The target is a DUF1127 domain-containing protein from Rhodobacterales, a small protein that may be shown here as a single domain. Its site is mostly helical. One helix presents G19, L20, A23, I24, R26, A27, V28, D30, Y31, R32 and L35, a second adds Y64 and Y68, and a loop contributes G15, F16 and G17. Small and greasy residues dominate the middle, with tyrosines and charges around them.

Target sequence: MAQVINFPSATTTSGFGHGLFSAIARAVADYRLFLRTLTELRALNDRELRDLGISRYSIREIAYDSVYGR

The binder is a nanobody, numbered sequentially along the chain shown.

Starting nanobody: QVQLQESGGGLVQAGGSLRLSCATSTHTGSPEVLAWFRQAPGKEREFVAVLITINGDTDYANSVKNRFTISRDNAKNTVYLQMNSLKPEDTAVYYCAAESLLDIVETGEINFNWGQGTQVTVSS

Structure prediction before any mutation:
Amino acid sequence: MAQVINFPSATTTSGFGHGLFSAIARAVADYRLFLRTLTELRALNDRELRDLGISRYSIREIAYDSVYGR
Amino acid sequence: QVQLQESGGGLVQAGGSLRLSCATSTHTGSPEVLAWFRQAPGKEREFVAVLITINGDTDYANSVKNRFTISRDNAKNTVYLQMNSLKPEDTAVYYCAAESLLDIVETGEINFNWGQGTQVTVSS
């Protein structure tokens, strides 16, 4: 059974849905950045990775840490 | 598909505490957006709490802030709602909800999977 939560309008939603949508929006933005970073690093050739000091075998960890780490 | 099963509802005196549980299961991975909603008779379903598993972010409806705590046990694939200092106005059917970030990114919509609900009744 599909159930959809609509973003509330400004006149009906002060205080009730704001934190939910804000938390999800931030998480989605970070996840999109992670996927884009992963794709871009995987597209680099060996010379380009070497110039960045990146092992091809560490690309996922590096992409993840770049978005979710310090 | 995510399967959700709530438990832990019941009758409790005002000022009491109750812990709700939601077992989550999937064959392909764990959902990253975990939430509790509630619906009192004659009212719309309203947000209670959310947990984003990747970064641990939480947020709460103002009416339950500092009284309710959402948490997760990674080993058991279970999300909890600890409800303290309960009030009669907390009486509602409580629903567990889950969604994956990939699905949101791919569809552009939030389409929660819902449990069947568990009744919480707070007597004065």

Every structure here is a model, and every statement about binding rests on computed interface scores, not on experiments.

In the starting model, nanobody V33 (CDR1) lies against target I24, while F37, F47 and V50 cover L20. In CDR2, I52 sits on A27, I54 on Y68, and D57 forms a salt bridge with R26. In CDR3, L101 and L102 reach Y31, I104 meets V28, and F112 covers I5 and L20. This design is the first reference.

The first mutant carries I52L in CDR2 and E109K in CDR3, and its predicted affinity increases, so it becomes the reference. L52 keeps the contact with target A27 that I52 had. E109 touches nothing steadily, whereas K109 rests on target V4, perhaps because lysine has a longer nonpolar stretch than glutamate. The two edits arrive together, so neither can be credited alone.

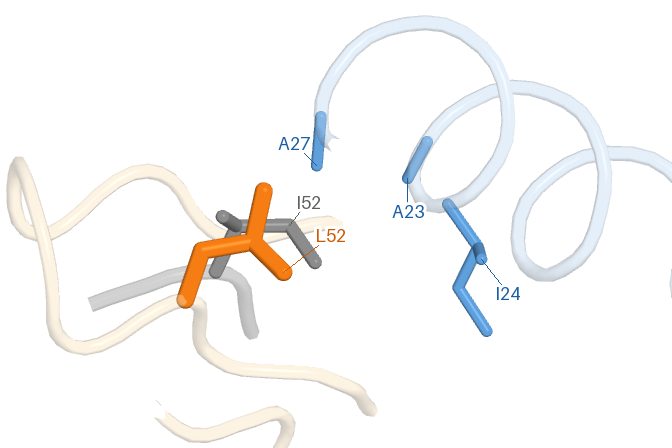
I52L in the nanobody, with the old side chain in gray, the new one in orange and target A23, I24 and A27 in blue. Only one of the repeated predictions is pictured each time, with dashes for its possible hydrogen bonds; the description keeps to bonds found in a majority of the models.

V33I, L52I and N111S together are predicted to be tolerated, with binding about level, and the reference stays. I33 still covers target I24 and I52 still covers A27. S111 loses the faint contacts that N111 makes with A2, Q3 and V4, and nanobody P31 and I54 both come away from Y31. The unchanged core contacts may offset these losses.

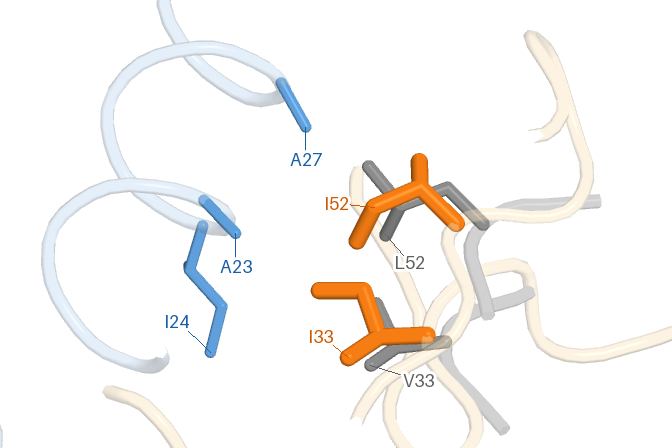
L52I and V33I beside target A23, I24 and A27.

L52I and N111S without the CDR1 edit are predicted to diminish binding, and the reference is kept. I52 again sits on target A27, and S111 only grazes I5. Elsewhere, P31 and I54 lose Y31, and the I54 backbone loses its hydrogen bond to Y64. Those losses around the tyrosines are the likeliest reason, though they do not say which edit is responsible.

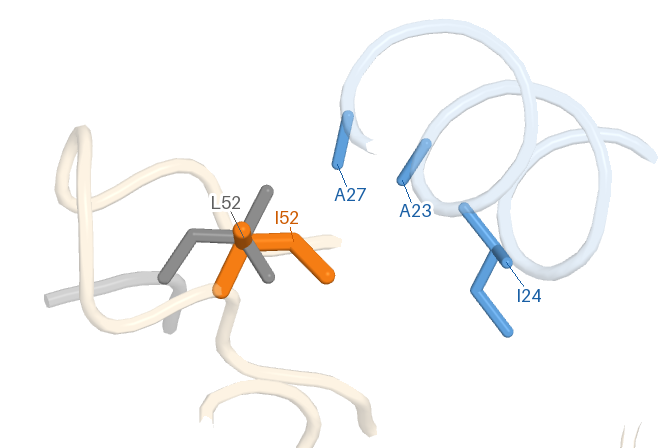
L52I beside target A23, I24 and A27.

The mutant with V33D, L52W and L102V is predicted to bind far more weakly, and it is not carried forward. In the reference, V33 covers target I24, L52 covers A27 and L102 covers Y31. The model finds no reliable placement for the mutant, so its contacts cannot be read. A charged aspartate facing nonpolar I24 and a bulky tryptophan over small A27 are plausible causes, but the edits are not separated.

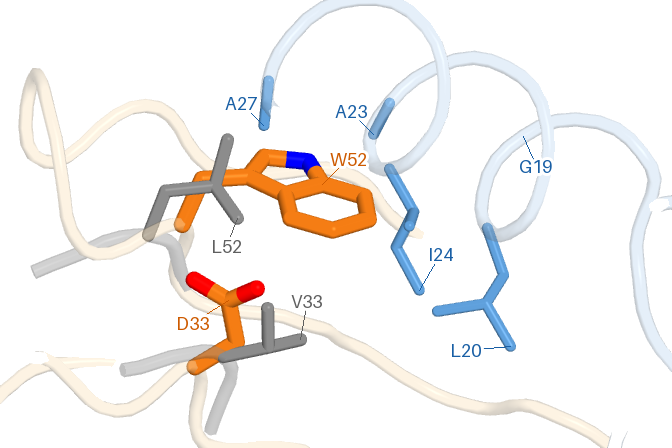
L52W and V33D laid onto the earlier pose, with target G19, L20, A23, I24 and A27.

L52I, G56D and L102E leave the modelled interaction about as strong as before, so the reference does not change. I52 touches target A23 as well as A27, D56 has no steady partner, just like G56, and E102 still lies against Y31. The contacts of P31 and I54 with Y31, and the I54 backbone hydrogen bond to Y64, disappear. The added A23 contact may make up for part of that.

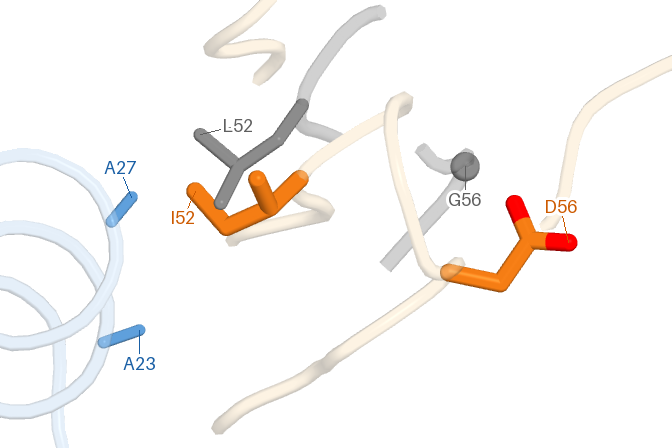
L52I and G56D beside target A23 and A27.

V33I with N111S is predicted to be damaging, and the reference holds. V33 normally covers target I24, while N111 only skims A2, Q3 and V4. The mutant's pose is too uncertain to show what replaces these contacts, so the result has no structural explanation.

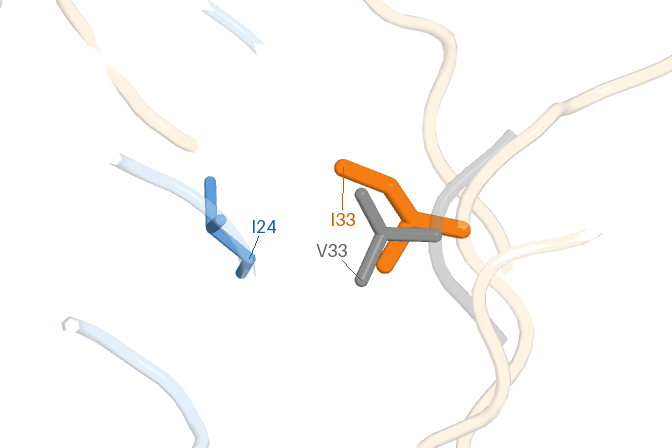
V33I beside target I24.

With V33I and N55D, predicted affinity decreases, and the mutant is set aside. I33 keeps target I24, but D55 loses the contact that N55 makes with Y68. The pose shifts: L52 gains A23, while P31 and I54 leave Y31 and the I54 backbone no longer bonds to Y64. Weaker coverage of the tyrosines probably outweighs the small gain at A23.

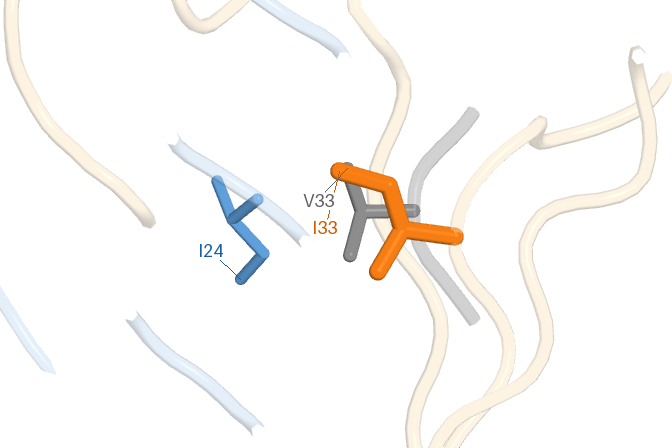
V33I beside target I24.

E99L, E106L and K109E, all in CDR3, give a mutant predicted to bind about as tightly as the reference, which is retained. L99 now covers target I24, L106 finds no steady partner, and E109 gives up the V4 contact of K109. In a shifted pose, F112 gains I24, while V33 loses it and L101 and V105 both lose V28. New nonpolar contacts seem to be balanced by lost ones.

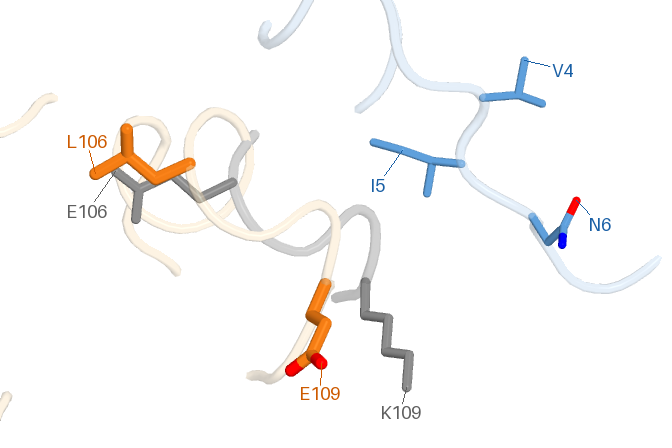
K109E and E106L near target V4, I5 and N6.

L52I, I104L and N111A are together predicted to be advantageous, and this mutant becomes the reference. I52 stays on target A27. L104 keeps V28 but gives up the F7 and I24 contacts of I104, and A111 still brushes A2 and Q3. The contacts therefore do not explain the gain, and it belongs to the set, not to any one edit.

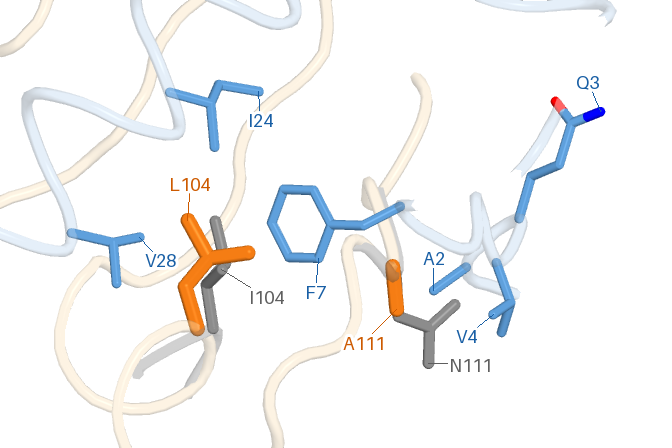
I104L and N111A with target A2, Q3, V4, F7, I24 and V28.

Against this new reference, V50M, I52F and F112E are predicted to diminish binding severely, and none is kept. V50 covers target L20, I52 covers A27, and F112 covers I5 and L20. The mutant has no dependable pose. Placing a negative charge where F112 meets nonpolar I5 and L20 is a likely problem, although the other two edits may contribute.

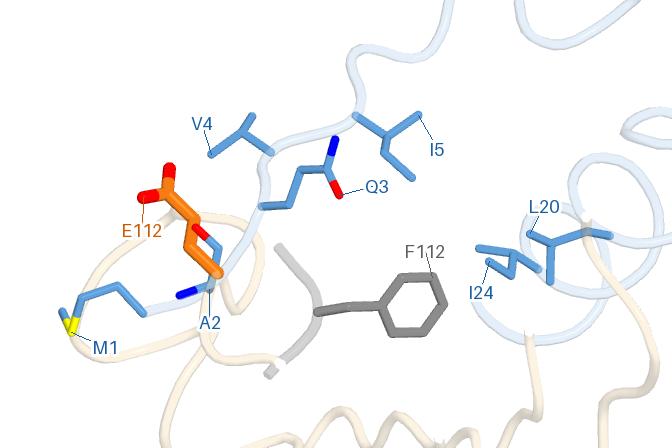
F112E laid onto the earlier pose, with target M1, A2, Q3, V4, I5, L20 and I24.

L104D with A111N makes the modelled interaction much weaker, and the reference stands. L104 lies on target V28, and A111 lightly touches A2 and Q3. The mutant's placement cannot be trusted, but a charged aspartate is poorly suited to nonpolar V28, which probably matters more than the change at a marginal contact.

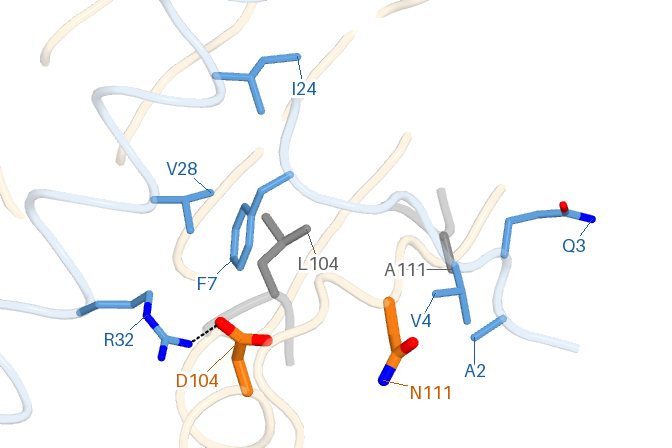
A111N and L104D with target A2, Q3, V4, F7, I24, V28 and R32.

The mutant with N55G, L104I and I110L is predicted to bind far more weakly, so it is dropped. G55 merely brushes target Y68, which N55 covers. I104 holds V28 and adds F7, while L110 keeps its backbone bond to I5 and its contact with I24. P31 loses Y31, L101 loses V28, and the I54 backbone loses Y64. Glycine has no side chain to offer Y68, a probable part of the cause.

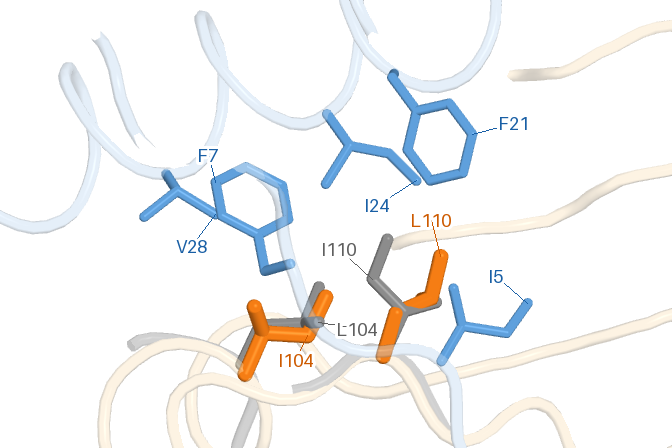
I110L and L104I with target I5, F7, F21, I24 and V28.

G56D, L104I and K109S together are predicted to be strongly damaging, and the reference is unchanged. D56, like G56, has no steady contact, and I104 still meets target V28. S109 only grazes V4, I5, N6 and F7, where K109 rests firmly on V4. P31 and I54 also leave Y31, and the backbone bond from I54 to Y64 is lost. Serine's short side chain may explain the weaker hold near V4.

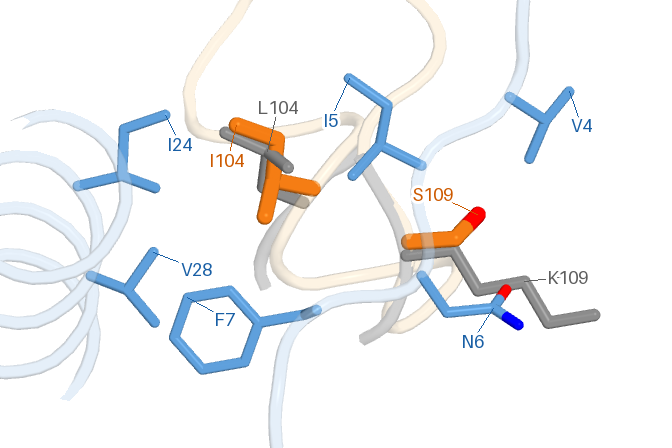
L104I and K109S with target V4, I5, N6, F7, I24 and V28.

The CDR2 pair N55D and D59E is predicted to boost binding, and it is carried forward as the reference. D55 keeps target Y68 even though it sits near the like-charged D30. D59 only grazes G19, whereas E59 lies against A23, perhaps because glutamate is longer. The pose shifts, and I110 and F112 both gain F16. The pair shares the credit.

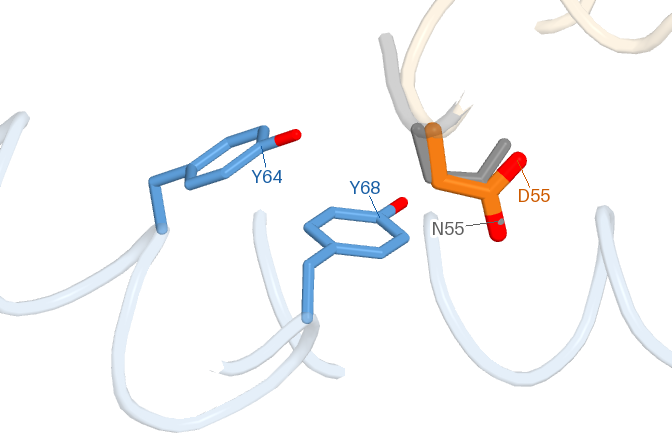
N55D beside target Y64 and Y68.

I54A with E59I is predicted to weaken binding greatly, and the reference is kept. I54 covers target Y31, Y64 and Y68, but A54 keeps only Y68, along with the backbone hydrogen bond to Y64. I59 sits on G19 instead of A23. The pose moves, D55 loses Y68 and I110 loses F16. Alanine is probably too small to cover the tyrosines, though E59I may add to the loss.

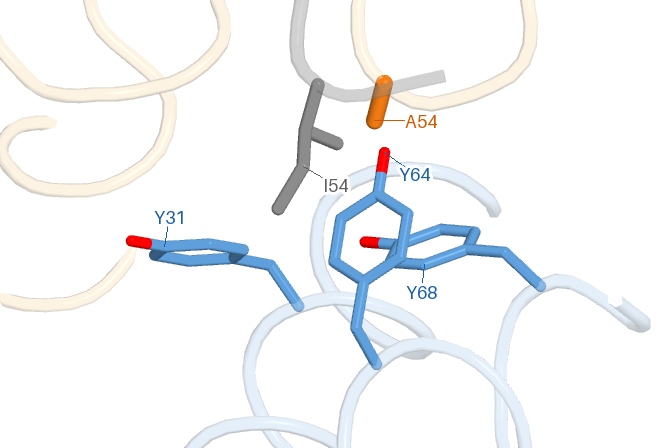
I54A beside target Y31, Y64 and Y68.

For D55T, L101Y and L104I, predicted affinity decreases sharply, and the reference remains. D55 touches target Y68, L101 covers A27, V28 and Y31, and L104 covers V28. The mutant's pose is not reliable enough to follow these contacts. Tyrosine's extra bulk at 101 may fit poorly, but the three edits cannot be told apart.

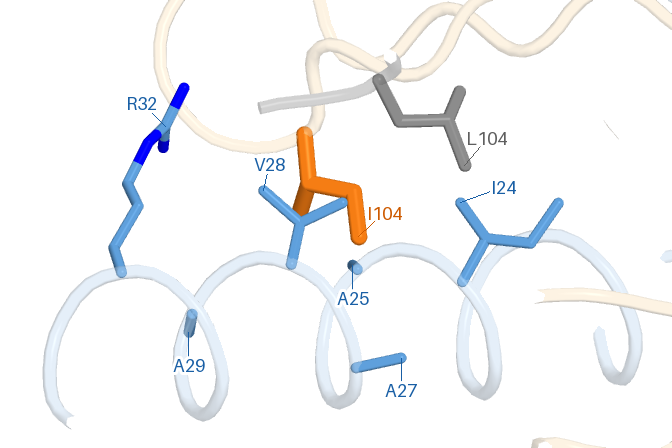
L104I laid onto the earlier pose, with target I24, A25, A27, V28, A29 and R32.

I52L and A111K are predicted to diminish binding, and neither is adopted. L52 still covers target A27, and K111 finds no steady partner, as with A111. The V105 backbone gains a hydrogen bond to R32 and D55 moves out of D30's reach, but V33 loses I24. That lost nonpolar contact may account for the decline.

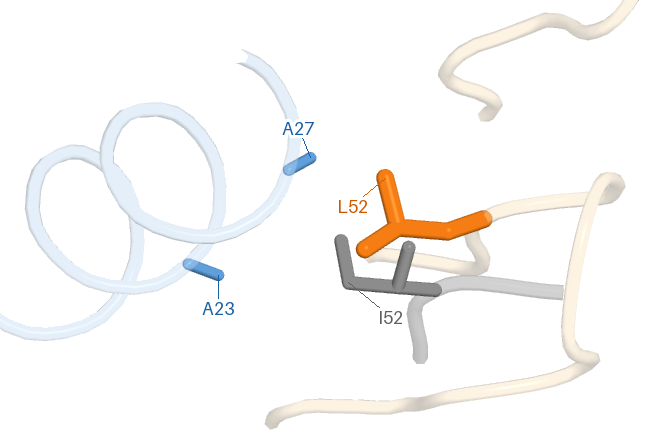
I52L beside target A23 and A27.

The mutant with P31V and F112L is predicted to bind more weakly, leaving the reference in place. V31 still rests on target Y31, but L112 only skims F16, which F112 covers fully, and the pose shifts. Leucine is smaller and not aromatic, a likely reason for the poorer contact with F16.

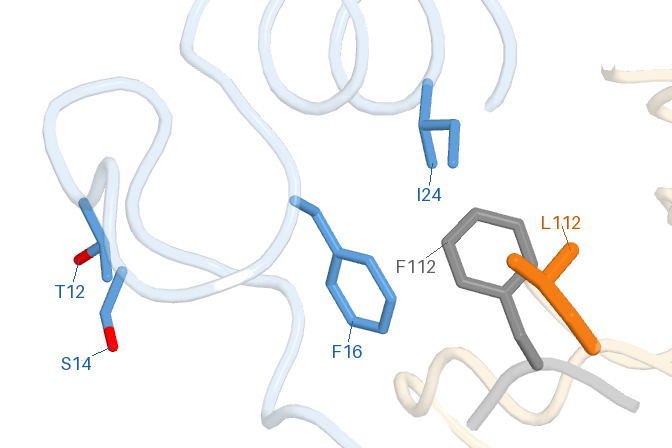
F112L with target T12, S14, F16 and I24.

L101R with N113Q leaves the modelled interaction far weaker, and the reference stays as it is. L101 covers target A27, V28 and Y31, while N113 has no steady contact. The mutant cannot be placed with confidence. A charged arginine is a poor match for nonpolar A27 and V28, which makes the edit at 101 the likelier cause.

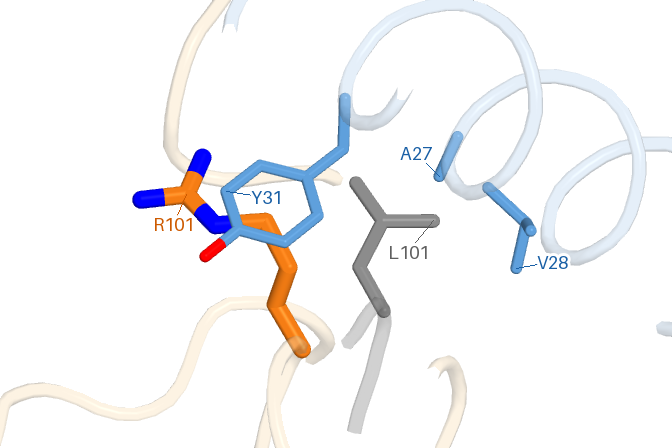
L101R beside target A27, V28 and Y31.

The best design is thus the reference set by N55D and D59E. Relative to the start it carries N55D, D59E, I104L, E109K and N111A, with I52 back to its original identity. It is predicted to bind far more tightly than the starting nanobody, and its modelled interface is moderately confident.

Final nanobody: QVQLQESGGGLVQAGGSLRLSCATSTHTGSPEVLAWFRQAPGKEREFVAVLITIDGDTEYANSVKNRFTISRDNAKNTVYLQMNSLKPEDTAVYYCAAESLLDLVETGKIAFNWGQGTQVTVSS

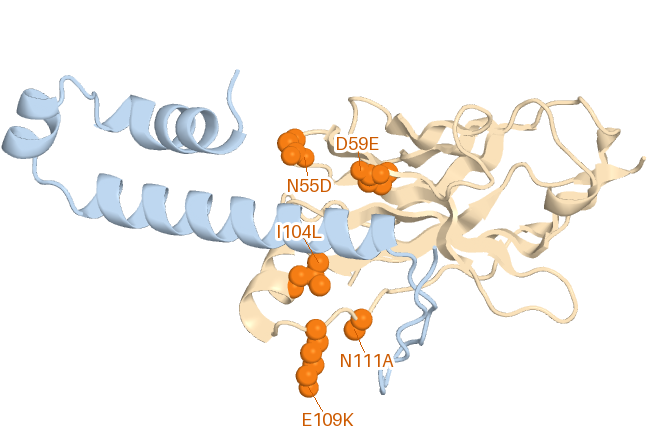
The whole final complex, with the target in pale blue, the nanobody in pale orange and the side chains that differ from the start as orange spheres.

The predictions favor a nonpolar nanobody surface along the target's main helix. V33 on I24, V50 with F37 and F47 on L20, I52 on A27, and L101 and L104 on V28 form its center. Position 52 accepts isoleucine or leucine, while the mutants with tryptophan or phenylalanine there fare far worse, always alongside other edits. At 104, leucine belongs to the best design. Every return to isoleucine comes in a much weaker combination, even though the starting design has isoleucine there.

Around that center, I54 needs enough bulk to cover Y31, Y64 and Y68, and an aromatic residue at 112 suits F16. D57 pairs its charge with R26 and is never varied. Position 55 favors a side chain that keeps Y68. Aspartate is in the best design despite its closeness to D30, yet it also appears in a weaker mutant where that contact is lost. Glutamate at 59 and lysine at 109 both accompany predicted gains, but the mutant with glutamate restored at 109 is about level, so the need for lysine is uncertain. Small alanine at 111 is in the best design, while serine and lysine there give no gain.

The clearest thing to avoid is charge facing the nonpolar center: the mutants with V33D, L101R, L104D or F112E are all predicted to be much weaker, though each contains other edits. The edge is more forgiving, since L102E appears in a mutant that holds level. Keeping the CDR2 contacts with the tyrosines also looks worthwhile, because many of the weaker mutants lose them, although some that hold level do too.